The target is a DUF86 domain-containing protein from Candidatus Woesearchaeota. Its binding site brings together the end of one helix, the loop that follows, and the C-terminal helix and tail, mixing hydrophobic side chains with charged ones.

Target sequence: MSRIKDKIKEIETYLEELTEIVPKDLSEYAENKLIKAACERYFEKIIEATTDLAFLIISSKKLEIPQEDIDAFKILFKHEFISEELCEKLKQAKGMRNILAHQYGIIDDEIVFESLNNELEKDIKHFLKMINIF

The starting design is a 79-residue minibinder: SFKEAQSILSGYLKETLKILGELLTIEDALDKSPSATGAEKQAVKDALEVTQSRKATLRKLLDAVKEADARADAAERRQ

Every structure and outcome here comes from a prediction model, and no binding was measured. Each step mutates the reference, the best design so far, which at first is the starting design. Binder positions 10 to 28 lie on helix 1, and 52 to 66 on helix 2.

The first step makes two mutations: K to Q at position 14, which rests against the target's E80, and L to K at position 20, which touches the target's M130. The modelled interface deteriorates, and neither is kept. Q14 adds contact with target F77, while K20 leaves M130 for the backbone of target K129, where the binder's Q52 loses its hydrogen bond. Trading hydrophobic contact for a charged side chain may be the cost.

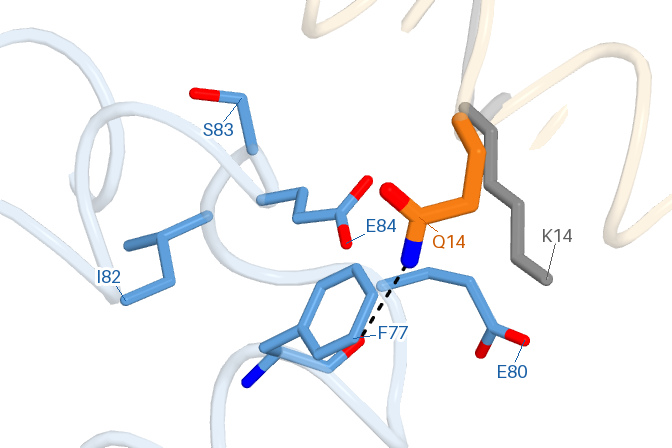
K to Q at position 14 near target F77 and E80, with the old side chain gray, the new one orange and target residues blue. In every panel, a dashed line is a polar contact in that particular model; the discussion ignores those that don't recur across predictions.

Next come L to Y at position 20, beside target M130, and T to S at position 25, which only grazes target H126. Predicted affinity rises, and this becomes the reference. Y20 lies against both K129 and M130, probably helped by its broad ring, while S25 stays marginal. The binder's Q52 switches to the backbone of target N132, its R59 reaches I133, and its K66 pairs with E80. The tyrosine is the likelier contributor, though neither mutation is tested alone.

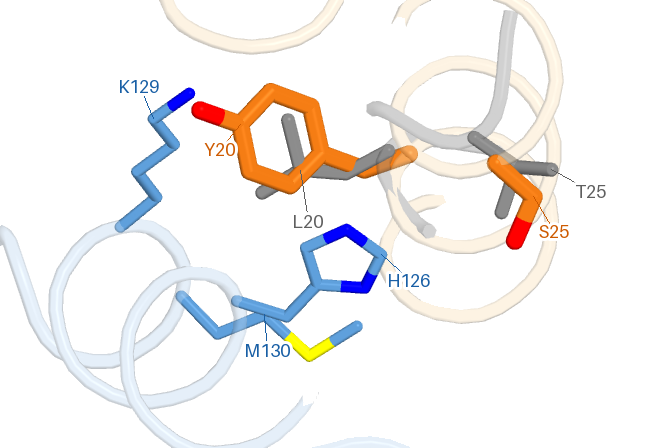
L to Y at position 20 and T to S at 25, with target H126, K129 and M130.

Step three tries Y to H at position 20, which covers target K129 and M130, and L to F at position 24, which sits on H126 and K129. The modelled interface deteriorates sharply, leaving no reliable pose. Histidine offers less hydrophobic surface and phenylalanine needs more room, but there are no contacts to show which matters.

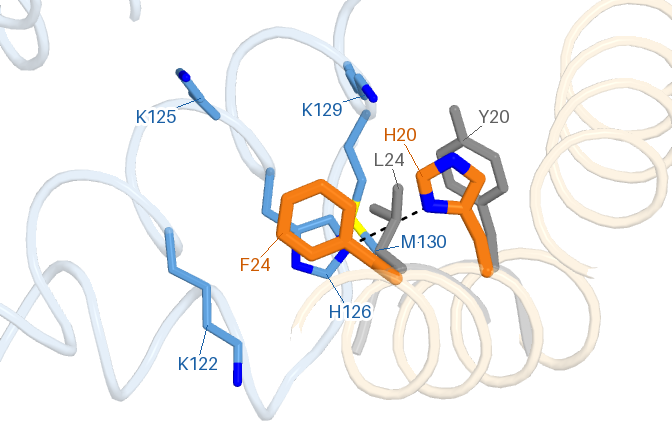
L to F at position 24 and Y to H at 20, near target H126, K129 and M130.

Position 24, against target H126 and K129, now goes from L to R, along with Q to E at position 52, which hydrogen-bonds to the target's N132 backbone. Predicted affinity falls steeply, and the model cannot place the binder with confidence. Arginine may be repelled by K129, and glutamate cannot donate a hydrogen bond to a backbone carbonyl.

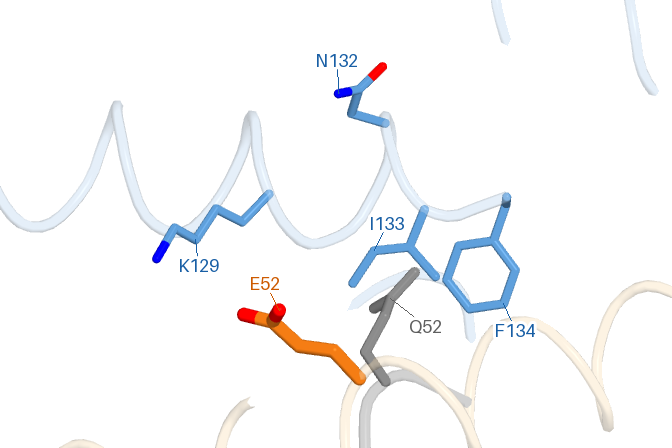
Q to E at position 52, with target K129, N132, I133 and F134.

Step five combines S to K at position 10, L to K at 24, D to G at 28 and R to H at 59. On the target, S10 hydrogen-bonds to E80, L24 touches H126 and K129, and D28 bonds to H126 beside K122. R59 grips the backbone of H79 and E80 while lying against F81 and I133. The result is a large fall in predicted affinity, with no trustworthy pose. Disturbing both ends of the site at once may be too much.

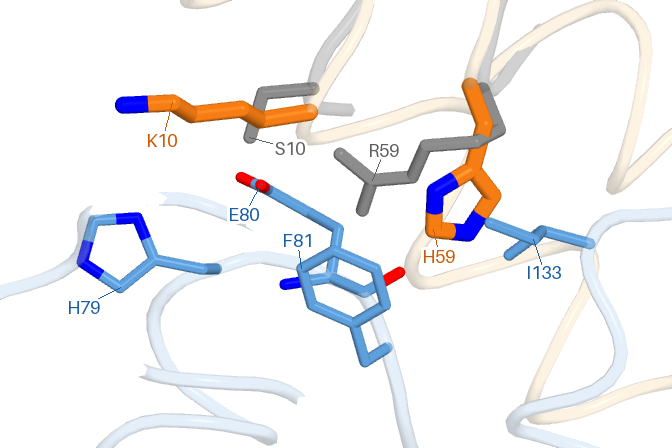
R to H at position 59 and S to K at 10, superimposed on the reference near target H79, E80, F81 and I133.

D to E at position 28, the partner of target H126 and K122, is paired with Q to M at position 52, the partner of the N132 backbone. Here the modelled interface deteriorates badly. E28 keeps the same partners, but M52 finds no stable contact. The binder's E27 and K55 lose their bonds to target K129, and R59 leaves I133. The loss of glutamine's amide is a plausible cause.

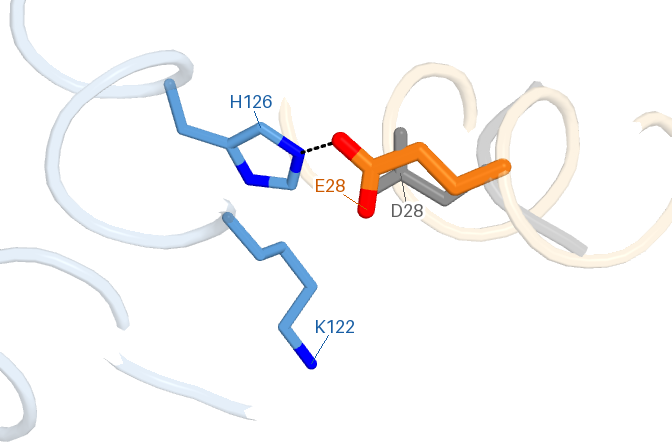
D to E at position 28, with target K122 and H126.

In step seven, L to N at position 24 replaces the leucine on target H126 and K129, and Q to T at position 52 replaces the glutamine bonded to N132. Predicted affinity drops a long way. N24 reaches only H126, and T52 makes no lasting contact. The binder's L17 gains target M130, but K55 loses K129 and R59 loses I133. Both replacements may be too short or ill-shaped to hold the C-terminal helix.

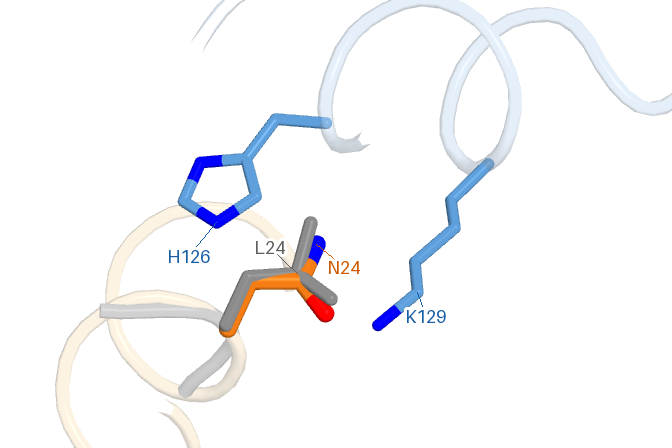
L to N at position 24, with target H126 and K129.

The next pair is L to I at position 13, against target E80, and E to Y at position 27, which forms a salt bridge with K129. The modelled interface deteriorates so severely that no dependable pose emerges. Tyrosine cannot supply the negative charge, and isoleucine's branch near the backbone may fit the helix less well.

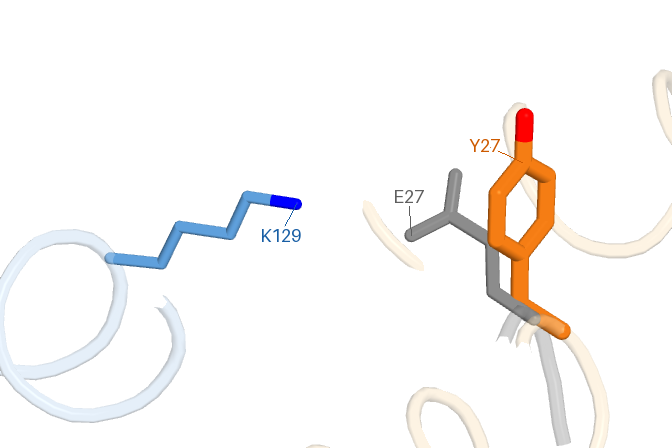
E to Y at position 27, superimposed on the reference beside target K129.

Step nine makes K to E at position 14, beside target E80, and L to Q at position 17, which lies along the target loop from E80 to S83. Predicted affinity falls heavily, and the binder adopts a different pose. E14 now meets target R97 and H102, while Q17 meets E48, T51 and D52. An acid next to E80 and a polar group in place of leucine probably make the original site less attractive.

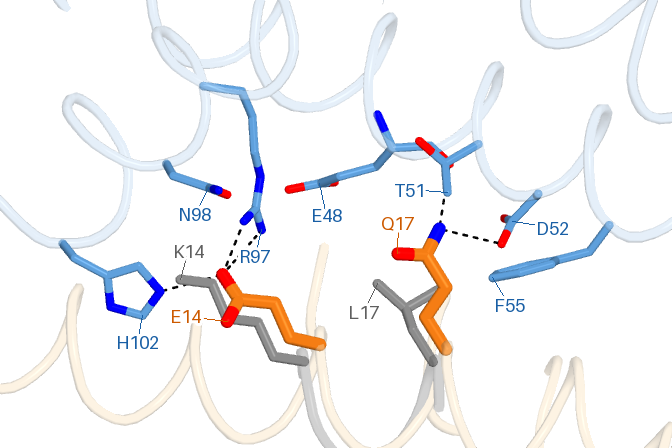
L to Q at position 17 and K to E at 14, with the designs superimposed near target E48, D52, R97 and H102.

Then come L to F at position 17, D to N at 28, K to I at 55 and R to K at 59. L17 lines the target loop, D28 meets K122 and H126, K55 bonds to the backbone of K129, M130 and N132, and R59 spans H79 to F81 and I133. The modelled interface deteriorates. F17 extends to target M130 and F134, I55 touches I133 and F134, and K59 keeps its H79 bond and gains F134. However, N28 loses steady contact, the binder's S10 and K14 leave E80, and Q52 gives up its hydrogen bond. These losses seem to outweigh the added hydrophobic contact.

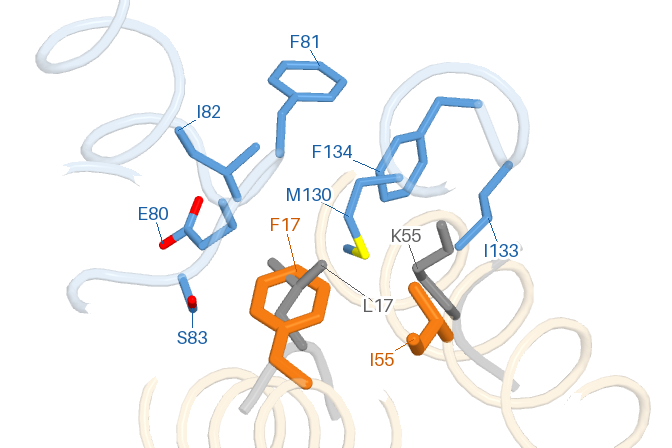
L to F at position 17 and K to I at 55, with target E80 to S83, M130, I133 and F134.

Step eleven takes R to N at position 59, with its hold on target H79 to F81 and I133, and D to L at position 63, which forms a salt bridge with the target's K61. Predicted affinity plunges, and the binder's placement becomes uncertain. Both mutations remove a charge, and asparagine probably lacks the reach to bond with the target backbone.

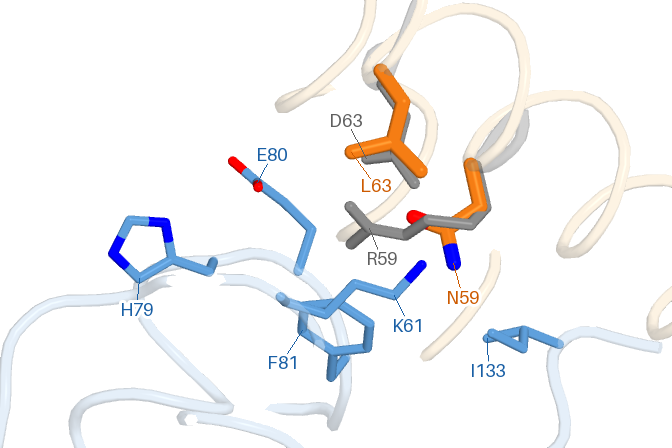
R to N at position 59 and D to L at 63, superimposed on the reference near target K61, H79 and E80.

Another set combines S to Q at position 10, L to Y at 13, E to R at 27 and K to L at 55. S10 and L13 contact target E80, E27 pairs with K129, and K55 bonds to the C-terminal helix backbone. The modelled interface deteriorates greatly, with no credible pose. R27 would face a like charge in K129, and the larger residues could crowd E80.

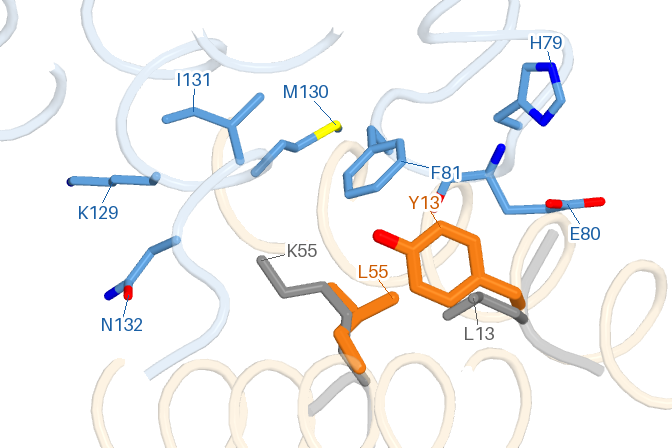
K to L at position 55 and L to Y at 13, superimposed on the reference near target E80, K129, M130 and N132.

Step thirteen is L to G at position 17, along the target loop, with S to T at position 25, at the fringe of target H126. A steep fall in predicted affinity follows, and the model settles on no convincing pose. Glycine is the likelier cause, since it removes a central side chain and tends to loosen helices, whereas T25 was present in the starting design.

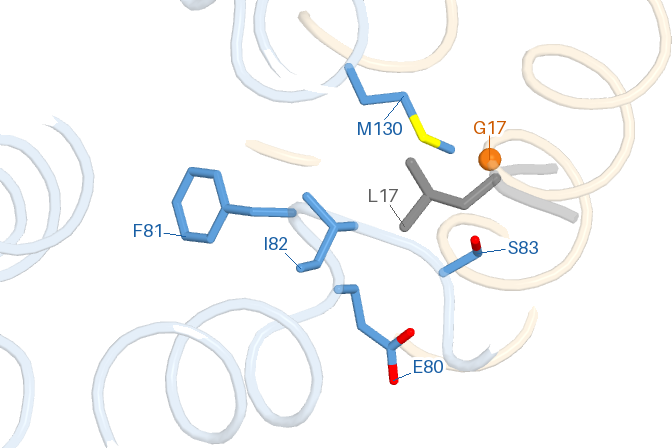
L to G at position 17, with target E80 to S83 and M130.

The following step brings L to A at position 13, K to V at 55, A to L at 56 and R to K at 59. L13 touches target E80, K55 bonds to the C-terminal helix backbone, A56 has no regular partner, and R59 spans H79 to F81 and I133. The modelled interface improves, and all four enter the reference.

A13 still touches E80, V55 meets F134, and L56 covers I133 and F134. K59 keeps the H79 backbone bond, lies against F81 and F134, and forms a salt bridge with E80. The binder's K14 gains target F77 and K78, Y20 shifts from K129 to I133, and Q52 loses its N132 bond. Burying the hydrophobic tail while preserving the E80 and H126 contacts probably explains the gain. K59 also appeared in step ten, so it is no guarantee of improvement.

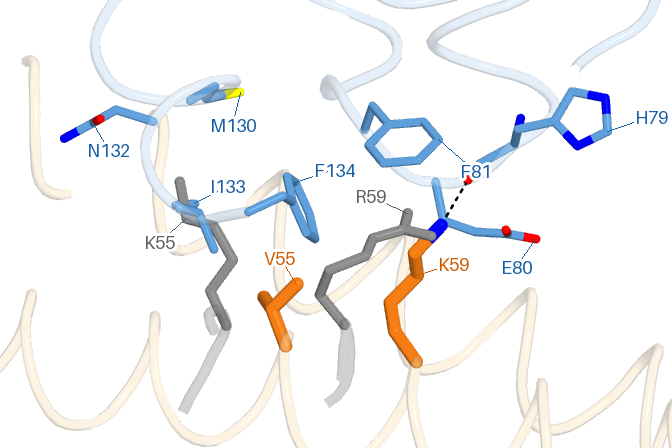
R to K at position 59 and K to V at 55, with target H79, E80, F81, I133 and F134.

Step fifteen makes A to N at position 13, K to V at 14, Y to V at 20 and K to A at 59. A13 and both lysines contact target E80, among other partners, while Y20 covers M130 and I133. Predicted affinity falls drastically as the binder shifts to another pose, with the new residues near target F55, S59 and I70. Losing both positive charges by E80 along with the aromatic ring probably leaves too little to hold the original site.

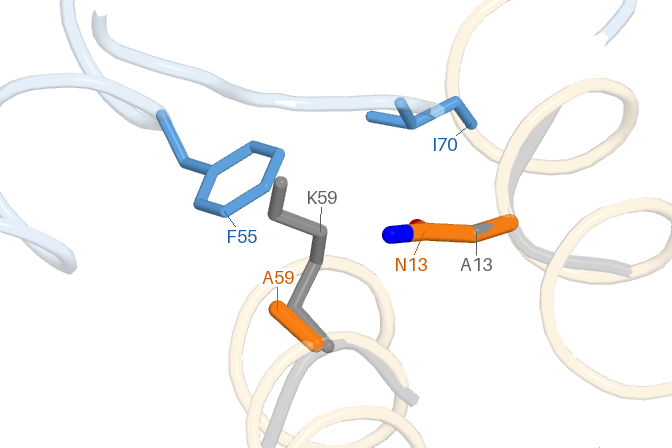
K to A at position 59 and A to N at 13, with the designs superimposed near target F55 and I70.

Step sixteen introduces K to W at position 14, L to F at 17, G to I at 21 and L to R at 62. On the target, K14 touches F77, K78 and E80, L17 lines the loop, G21 skims H126 and M130, and L62 brushes E80. The modelled interface deteriorates markedly, and no pose is reliable. Every replacement is larger, so crowding is a reasonable guess.

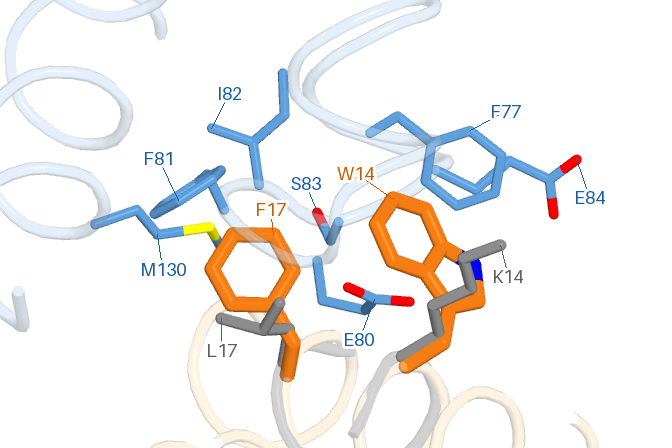
L to F at position 17 and K to W at 14, superimposed on the reference near target F77, E80 to S83 and M130.

The best design is the one from step fourteen, which also carries both mutations from step two. Its modelled interface is confident and far better than that of the starting design.

Final sequence: SFKEAQSILSGYAKETLKIYGELLSIEDALDKSPSATGAEKQAVKDALEVTQSRVLTLKKLLDAVKEADARADAAERRQ

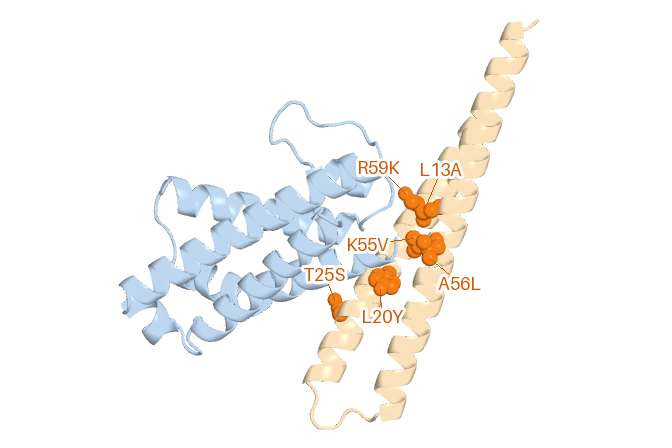
The final complex, with the target pale blue, the binder pale orange and side chains that differ from the start as orange spheres.

Because mutations always came in groups, the predictions favor a pattern more firmly than any single residue. Around the target's E80 and its loop, they favor lysines at binder positions 14 and 59, small S10 and A13, and leucine at 17. Over the target's M130, I133 and F134, they favor tyrosine at 20 and aliphatic side chains at 55 and 56, with glutamine retained at 52. At the target's H126 and K129, they favor leucine at 24 flanked by the acids E27 and D28.

The predictions argue against placing like charges beside target E80 or K129, making position 17 or 24 polar, shortening the side chain at 20 or 59, and adding several bulky residues along helix 1 at once.